Designing a minibinder against 5-formyltetrahydrofolate cyclo-ligase

Target, 5-formyltetrahydrofolate cyclo-ligase: MKAEKVRLRKQIIEHMNSLSEEQYTTLSEQIAFSLYAQKEWVEAKTIGITLSMENEVNTYPIIEKAWEEGKKVVVPKCNKGTRTMSFRQINNFDQLETVYMNLREPIPGLTEEVNMDEIDLQIVPGVAYTERGERIGYGGGYYDRYLVHYKGKTLSLAYDFQMVKHIPVEPFDKNIEKIITEKGTLLTNKLV

Starting binder: MTEKERTLVSMNRPPGQVPEDYSPEVQALLRQAAEVFESGIGKEEREKKMNAIADKVDEIIKKE

A model of the two together, with the target as the first chain:
């Protein structure tokens, strides 16, 4: 189970890193455009979203779009000691600090923490997904722990090649409710 | 950044905490990669060291 997750992560990450700049830009734009048409996006007043790393679906234009629409944008800050995340509101990219190469987090002194209950939509990152909404993250377990308690709506943005047939899952893992790729939108909820 | 460097960086996310579901040997290699990336050495030397680390990670993952 752990070895299969590690191999799958590596395979998918290598695929993401193989994208040309044109492919990266085009696919990210297609996925973002599809996101803006979703009910969950339209209705959300506060969105949780990550600051994308290289070759992940680009979230920076999505953050800008959210601000243009008057939405609050909250981004995660990790607590390494407790292996938990808090979400802090940013109003511009100058409120971020680089914590590891290109990974950015909100500066605590310039930002305010927003309670989990106030976040209408979480845009959840991952490496691989199934059509059932199962997800493999990067292995730190931050979102897995967070999602146990988060009761709002979830969706993920993924390239089509991040969709796989089978993922090893843990008991009580929460499935992502909607997955958006450049090929279309996947509803994973068993209830209509 | 080379493709191998990008892979190693992504496997070592979030910063400062190596994912627990990698083997102890892979975890140690990812920590070494982070040190090389932050060391300020020249680009050619960094790429050489990072490629060597990536090759070791690949070899371990193939074996299980």
């Amino acid at each position: 189970m752990k070895a299969e997750k590690v191999r799958l992560r590596k395979q998918i990450i290598e695929h993401m890193n193989s994208l040309s700049e044109e492919q990266y830009t085009t696919l990210s734009e297609q996925i973002a455009f599809s996101l803006y048409a979703q009910k969950e996006w339209v209705e959300a007043k506060t969105i949780g979203i990550t600051l994308s790393m290289e070759n992940e679906v680009n979230t920076y234009p999505i953050i800008e779009k959210a601000w243009e629409e008057g939405k609050k944008v909250v981004v995660p800050k990790c607590n390494k000691g407790t292996r938990t995340m808090s979400f802090r509101q940013i109003n511009n990219f100058d409120q971020l600090e680089t914590v590891y190469m290109n990974l950015r987090e909100p500066i605590p002194g310039l930002t305010e923490e927003v309670n989990m209950d106030e976040i209408d939509l979480q845009i959840v990152p991952g490496v691989a997904y199934t059509e059932r909404g199962e997800r493999i993250g990067y292995g730190g377990g931050y979102y897995d722990r967070y999602l146990v308690h988060y009761k709002g709506k979830t969706l993920s943005l993924a390239y089509d090649f991040q969709m796989v047939k089978h993922i090893p899952v843990e008991p009580f893992d929460k499935n992502i409710e909607k997955i958006i790729t450049e090929k279309g939108t996947l509803l994973t909820n068993k209830l209509v | 950044m080379t493709e191998k460097e990008r892979t190693l960086v992504s496997m070592n996310r979030p910063p400062g905490q190596v994912p627990e579901d990698y083997s102890p040997e892979v975890q140690a290699l990812l920590r070494q990669a982070a040190e090389v990336f932050e060391s300020g050495i020249g680009k050619e030397e960094r790429e050489k060291k990072m490629n060597a680390i990536a090759d070791k990670v690949d070899e371990i993952i193939k074996k299980e």

All structures and binding outcomes here were computed, and none was measured in an experiment.

1. The first variant was R6Y+P15V+G16Y. In the binder's first helix, Arg6 lay against target Asn17 and formed a salt bridge with Glu54. In the following loop, Pro15 rested on target Tyr100 and Leu103, and Gly16 grazed target Lys80. In predicted binding, the variant was severely impaired. It had no reliable bound structure, so its contacts could not explain the loss. Removing a charge pair and reshaping a proline-glycine segment may both have contributed.

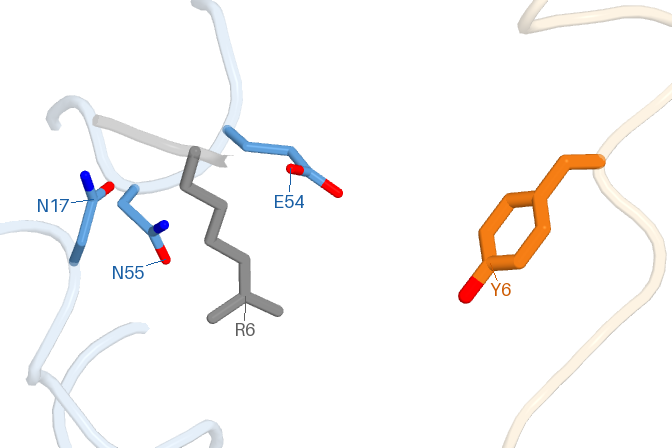
R6Y laid onto the earlier design's pose near target Asn17, Glu54 and Asn55, with the old side chain gray, the new one orange and target residues blue. Dashes in these pictures mark polar contacts in a single prediction; a bond that most other predictions lack is treated as absent in the text.

2. E3R+S10G+I61M was also made from the starting design. In the first helix, Glu3 brushed target Asn17 and Ser18, and Ser10 sat against target Ile13. In the third, Ile61 contacted target Val6 and Lys10. With these substitutions, affinity was predicted to rise, and the variant became the best design so far. Arg3 settled against Asn17 and Ser18, Gly10 only skimmed target Ile13 and Tyr138, and Met61 added target Arg7 to the isoleucine's partners. Binder Thr7, Asn12 and Pro14 gained contacts with target Glu14, Met101 and Gly140, respectively, while Arg6 lost its salt bridge and Gln17 its packing against target Lys80. The longer side chains at 3 and 61 may have covered the target helix better, but no substitution was tested alone.

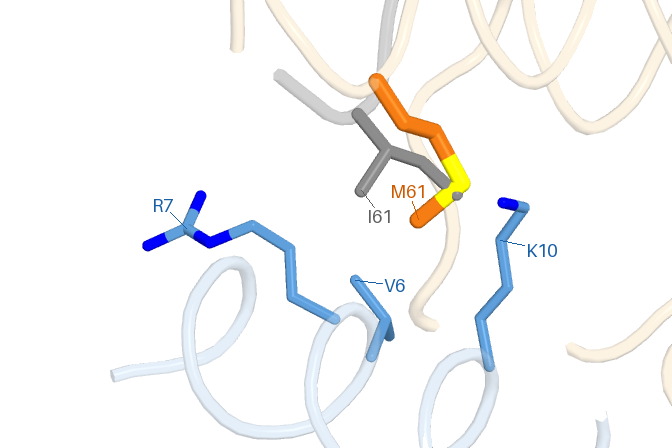
I61M beside target Val6, Arg7 and Lys10.

3. A33D+E38M changed the binder's second helix, where Ala33 lightly touched target Met101 and Glu38 hydrogen-bonded to that residue's backbone. The prediction classed the pair as strongly affinity-reducing. No dependable complex emerged. Aspartate may have been unwelcome beside a nonpolar methionine, and the new side chain at 38 could not be expected to replace the hydrogen bond.

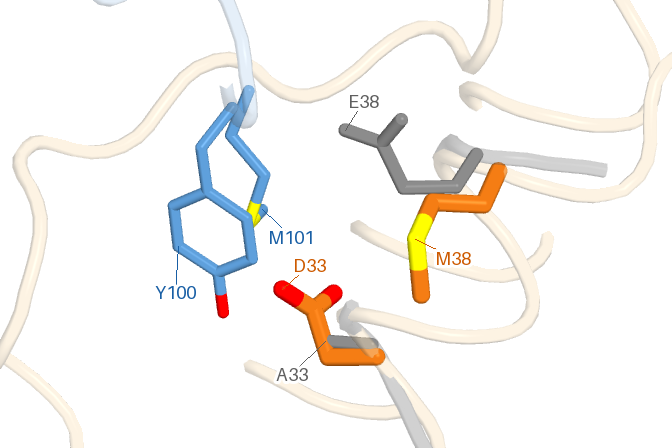
A33D+E38M laid onto the earlier pose, with target Tyr100 and Met101.

4. D21P+D58E+E64K replaced three acidic binder residues. Loop residue Asp21 touched target Val6 and paired with Arg9. Asp58, in the third helix, paired with target Lys10 near the like-charged Glu14, and the backbone of terminal Glu64 hydrogen-bonded to target Arg7. The combination seemed to hurt modelled binding badly, and the binder could not be placed with confidence. Losing two negative charges facing a basic target helix was a plausible cause, as was proline's constraint on the loop.

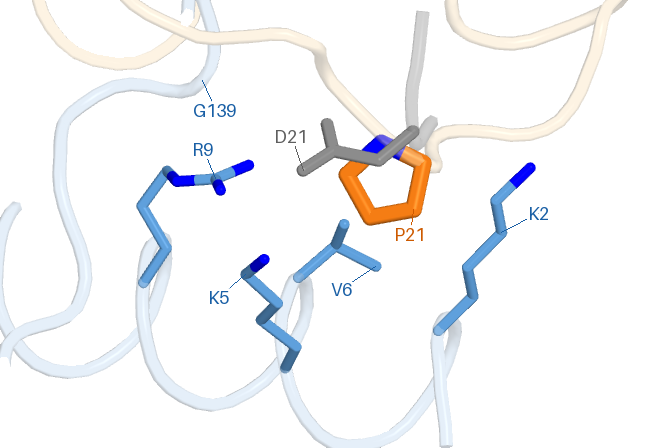
D21P superimposed on the earlier pose, among target Lys2, Lys5, Val6, Arg9 and Gly139.

5. V9A+G10Y altered neighbours in the first helix: Val9 leaned on target Met101, and Gly10 just reached target Ile13 and Tyr138. Binding-wise, the variant was predicted to be greatly impaired. Its placement was uncertain. Alanine offered less nonpolar surface to Met101, and tyrosine may have been too large for a site previously occupied by serine or glycine.

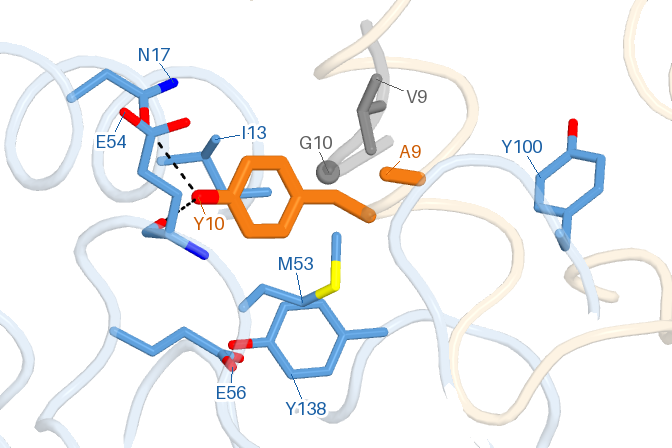
V9A+G10Y with target residues including Ile13, Met53, Tyr100 and Tyr138.

6. Next came R3V+G10S+A34L. Binder Arg3 lay against target Asn17 and Ser18, Gly10 grazed target Ile13 and Tyr138, and Ala34, in the second helix, met target Tyr100. A binder carrying all three was expected to lose much of its affinity. No trustworthy pose was found. Because the starting design had accommodated Ser10, the shorter reach of Val3 or the bulk of Leu34 seemed the likelier cause.

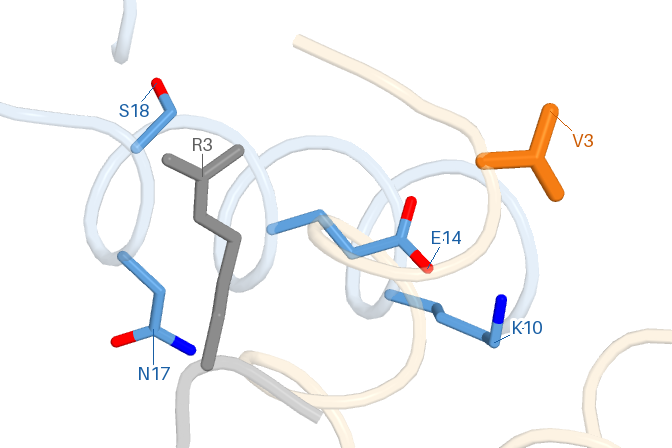
R3V laid onto the earlier pose, near target Lys10, Glu14, Asn17 and Ser18.

7. N12D+E20D lay in the binder's long loop, where Asn12 contacted target Met101 and Glu20 formed a salt bridge with target Arg83. The computed verdict was affinity-reducing. Asp12 scarcely reached Met101, and Asp20 had no stable partner. Binder Pro14 lost target Gly140, although Pro15, Gln17 and Glu38 gained packing against target Met101, Lys80 and Tyr100, respectively. The shorter acid probably reached Arg83 less easily, and a charge beside Met101 may have added to the cost.

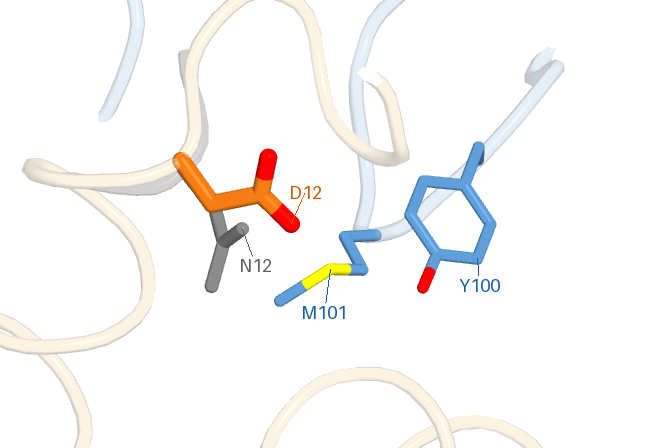
N12D beside target Tyr100 and Met101.

8. M1Y+M11K replaced two binder methionines. Terminal Met1 made glancing contact with target Glu54 and Asn102, while Met11, in the first helix, rested against target Lys10. In the prediction, the pair appeared to harm binding greatly and left the bound arrangement unresolved. Repulsion between the new lysine and Lys10 was a reasonable guess, though the tyrosine's effect could not be separated.

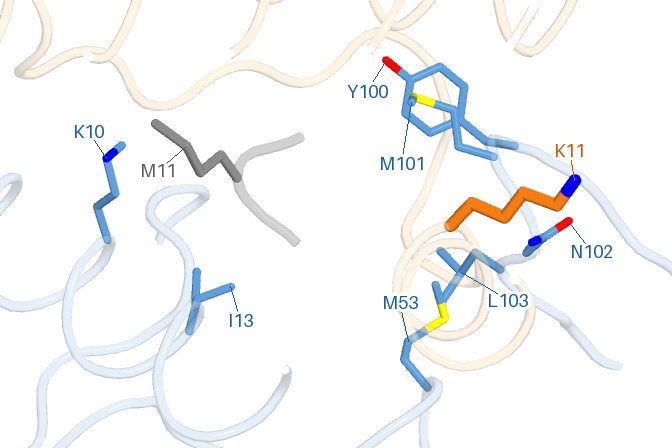
M11K overlaid on the earlier pose, with target residues including Lys10, Ile13, Met53 and Met101.

9. E20K+D58N changed two salt-bridging residues: binder Glu20 had paired with target Arg83, and binder Asp58 with target Lys10. Predicted binding was sharply impaired, with no credible docked structure. Lysine reversed one charge and asparagine neutralized the other, so poorer charge complementarity was the likely explanation.

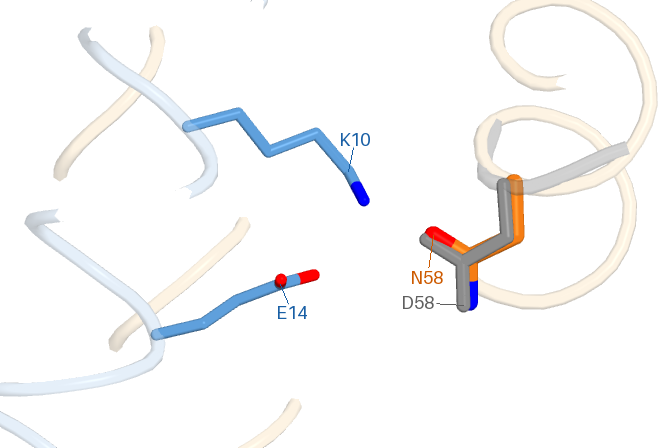
D58N laid onto the earlier pose, beside target Lys10 and Glu14.

10. P15L+D21W enlarged two loop residues. Binder Pro15 nestled against target Cys78, Tyr100 and Leu103, while binder Asp21 touched target Val6 and paired with Arg9. With both substitutions, affinity was expected to fall steeply. The new contacts could not be assigned. Tryptophan could not supply the salt bridge, and leucine may have loosened a loop shape that proline had supported.

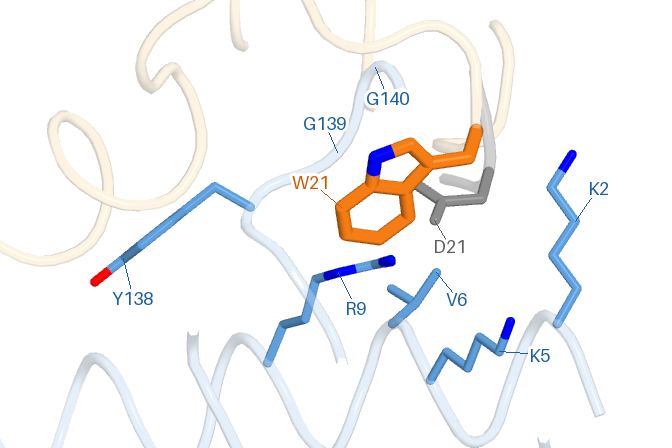
D21W with target residues including Lys5, Val6, Arg9 and Tyr138.

11. M11W+G16D+D58E involved binder Met11 and Asp58, which both engaged target Lys10, and loop residue Gly16, which brushed target Lys80 and Tyr100. The set was computed to be strongly affinity-reducing and gave no reliable pose. Tryptophan may have crowded Lys10, or the loop may have needed glycine's flexibility. D58E had again appeared alongside other changes, so its own effect remained unknown.

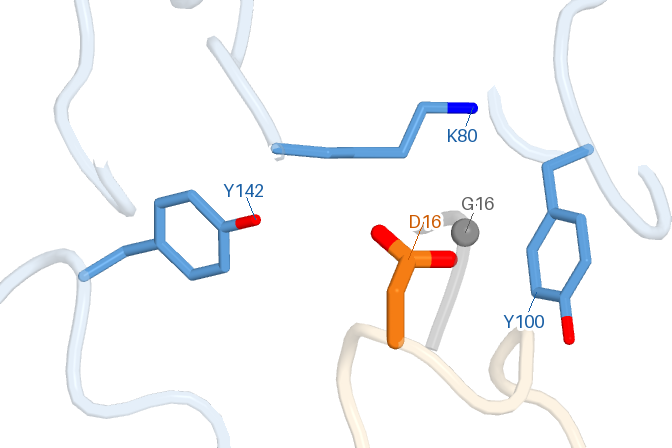
G16D superimposed on the earlier pose, near target Lys80, Tyr100 and Tyr142.

12. R6P+Y22N followed. Binder Arg6 contacted target Asn17 and Glu54 and hydrogen-bonded to the Asn17 backbone, and the binder's loop residue Tyr22 covered target Val6. The pair seemed very damaging to modelled binding, and no convincing complex was obtained. Proline, lacking a backbone NH, may have disturbed the first helix, while asparagine was probably a poor replacement for an aromatic ring against valine.

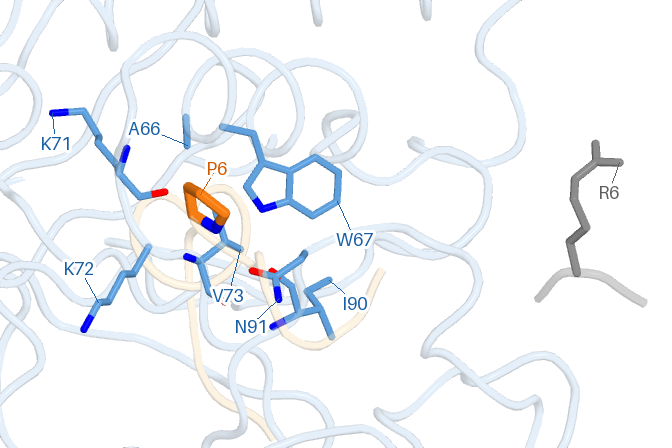
R6P laid onto the earlier pose, with target residues including Ala66, Trp67, Lys71 and Ile90.

13. M1V+N12G+E64N changed both ends of the binder and its long loop. Met1 had skimmed target Glu54 and Asn102, Asn12 had touched target Met101, and the Glu64 backbone had bonded to target Arg7. In terms of predicted binding, the variant was heavily impaired. Val1 made no lasting contact, Asn64 kept the backbone bond, and the Gly12 backbone hydrogen-bonded to target Tyr100, while binder Pro15 lost its packing on that tyrosine. Glycine may have let the loop shift, although these modest contact changes did not fully explain so large a loss.

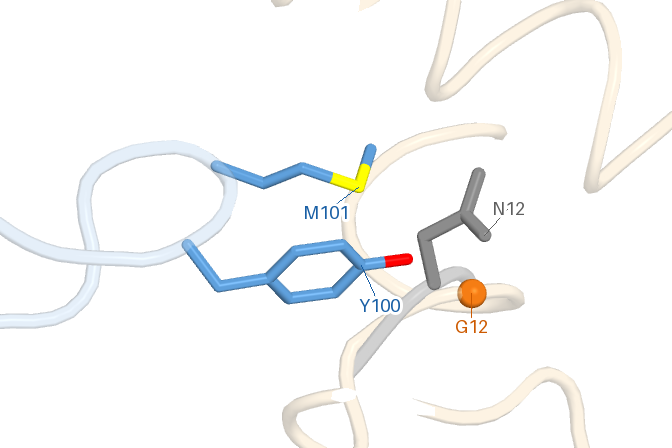
N12G beside target Tyr100 and Met101.

14. E20D+E64Q shortened the binder acid paired with target Arg83 and neutralized the side chain of the residue whose backbone bonded to target Arg7. Affinity was predicted to fall for a binder carrying both. Both interactions survived, but binder Thr7 lost contact with target Ile13, and binder Asn12 with target Met101. Aspartate could therefore reach Arg83, perhaps at the price of a shift elsewhere. Both variants containing E20D fared worse, though neither isolated it.

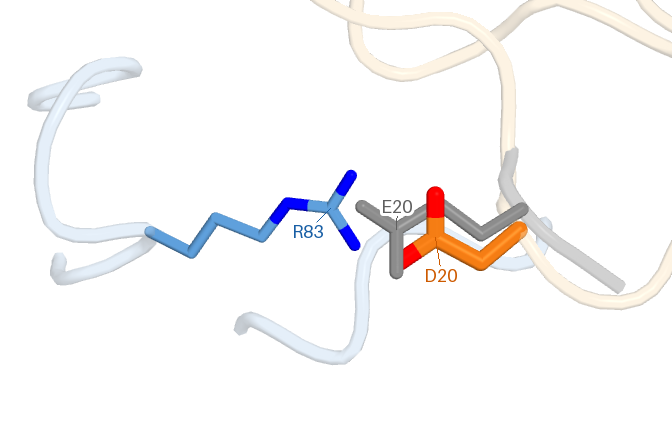
E20D beside target Arg83.

15. P14F+F37L replaced binder Pro14, in the loop against target Gly140 and Tyr142, and Phe37, in the second helix against target Met101 and Asn102. The pair seemed to help predicted binding, and this variant became the best design so far. Phe14 kept both of the proline's partners, while Leu37 kept only Met101. Binder Asn12 and Glu38 lost their interactions with Met101, and Ala34 its contact with target Tyr100. An aromatic ring may have fitted the glycine and tyrosine surface well enough to outweigh these losses, but the leucine could also have been responsible.

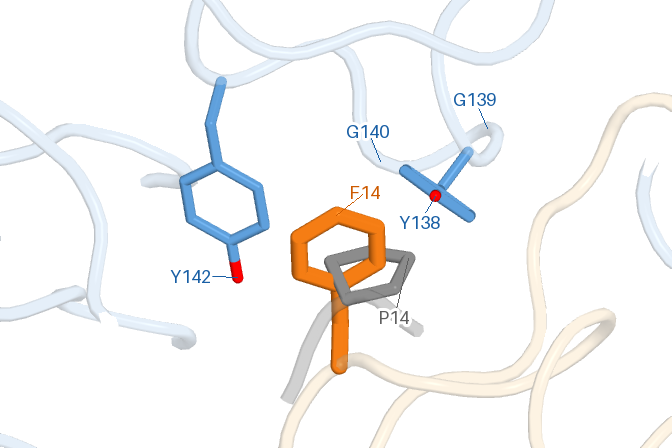
P14F with target Tyr138, Gly139, Gly140 and Tyr142.

The best design overall carried E3R+S10G+P14F+F37L+I61M. Its modelled interface was confident, and its predicted binding was far better than that of the start.

Final binder: MTRKERTLVGMNRFPGQVPEDYSPEVQALLRQAAEVLESGIGKEEREKKMNAIADKVDEIMKKE

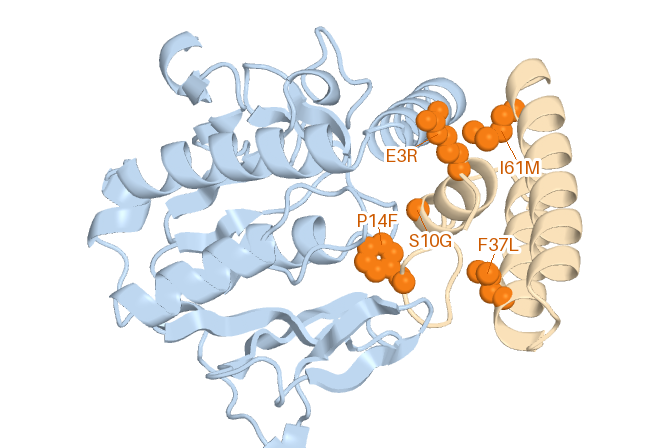
The final complex, with the target pale blue, the binder pale orange and side chains that differ from the start as orange spheres.

Along the target's basic helix, the predictions favored acids beside nonpolar packing. Binder Asp21 paired with target Lys5 and Arg9, and binder Asp58 with Lys10, while binder Met11, Tyr22 and Met61 together covered target Val6, Arg7 and Lys10. Further along, the polar binder residues Arg3, Arg6 and Thr7 engaged target Asn17 and Ser18, with a small residue at binder position 10.

In the binder's long loop, the favored design placed Arg13 against target Met53, Glu56 and Tyr138, and Gln17 at the backbone of target Lys80, although neither was varied. It also had an aromatic ring at 14 against target Gly140 and Tyr142, proline at 15 against target Tyr100, glycine at 16, and glutamate at 20 reaching target Arg83. Aliphatic side chains at binder positions 9 and 37 met target Met101.

The predictions disfavored variants that removed the salt-bridging acids, put positive charge near target Lys10 or Arg83, put negative charge near target Met101, added bulk at binder positions 10, 11 or 34, disturbed the proline-glycine segment, or introduced proline into the first helix. Every variant combined substitutions, so these position-by-position preferences remained inferences.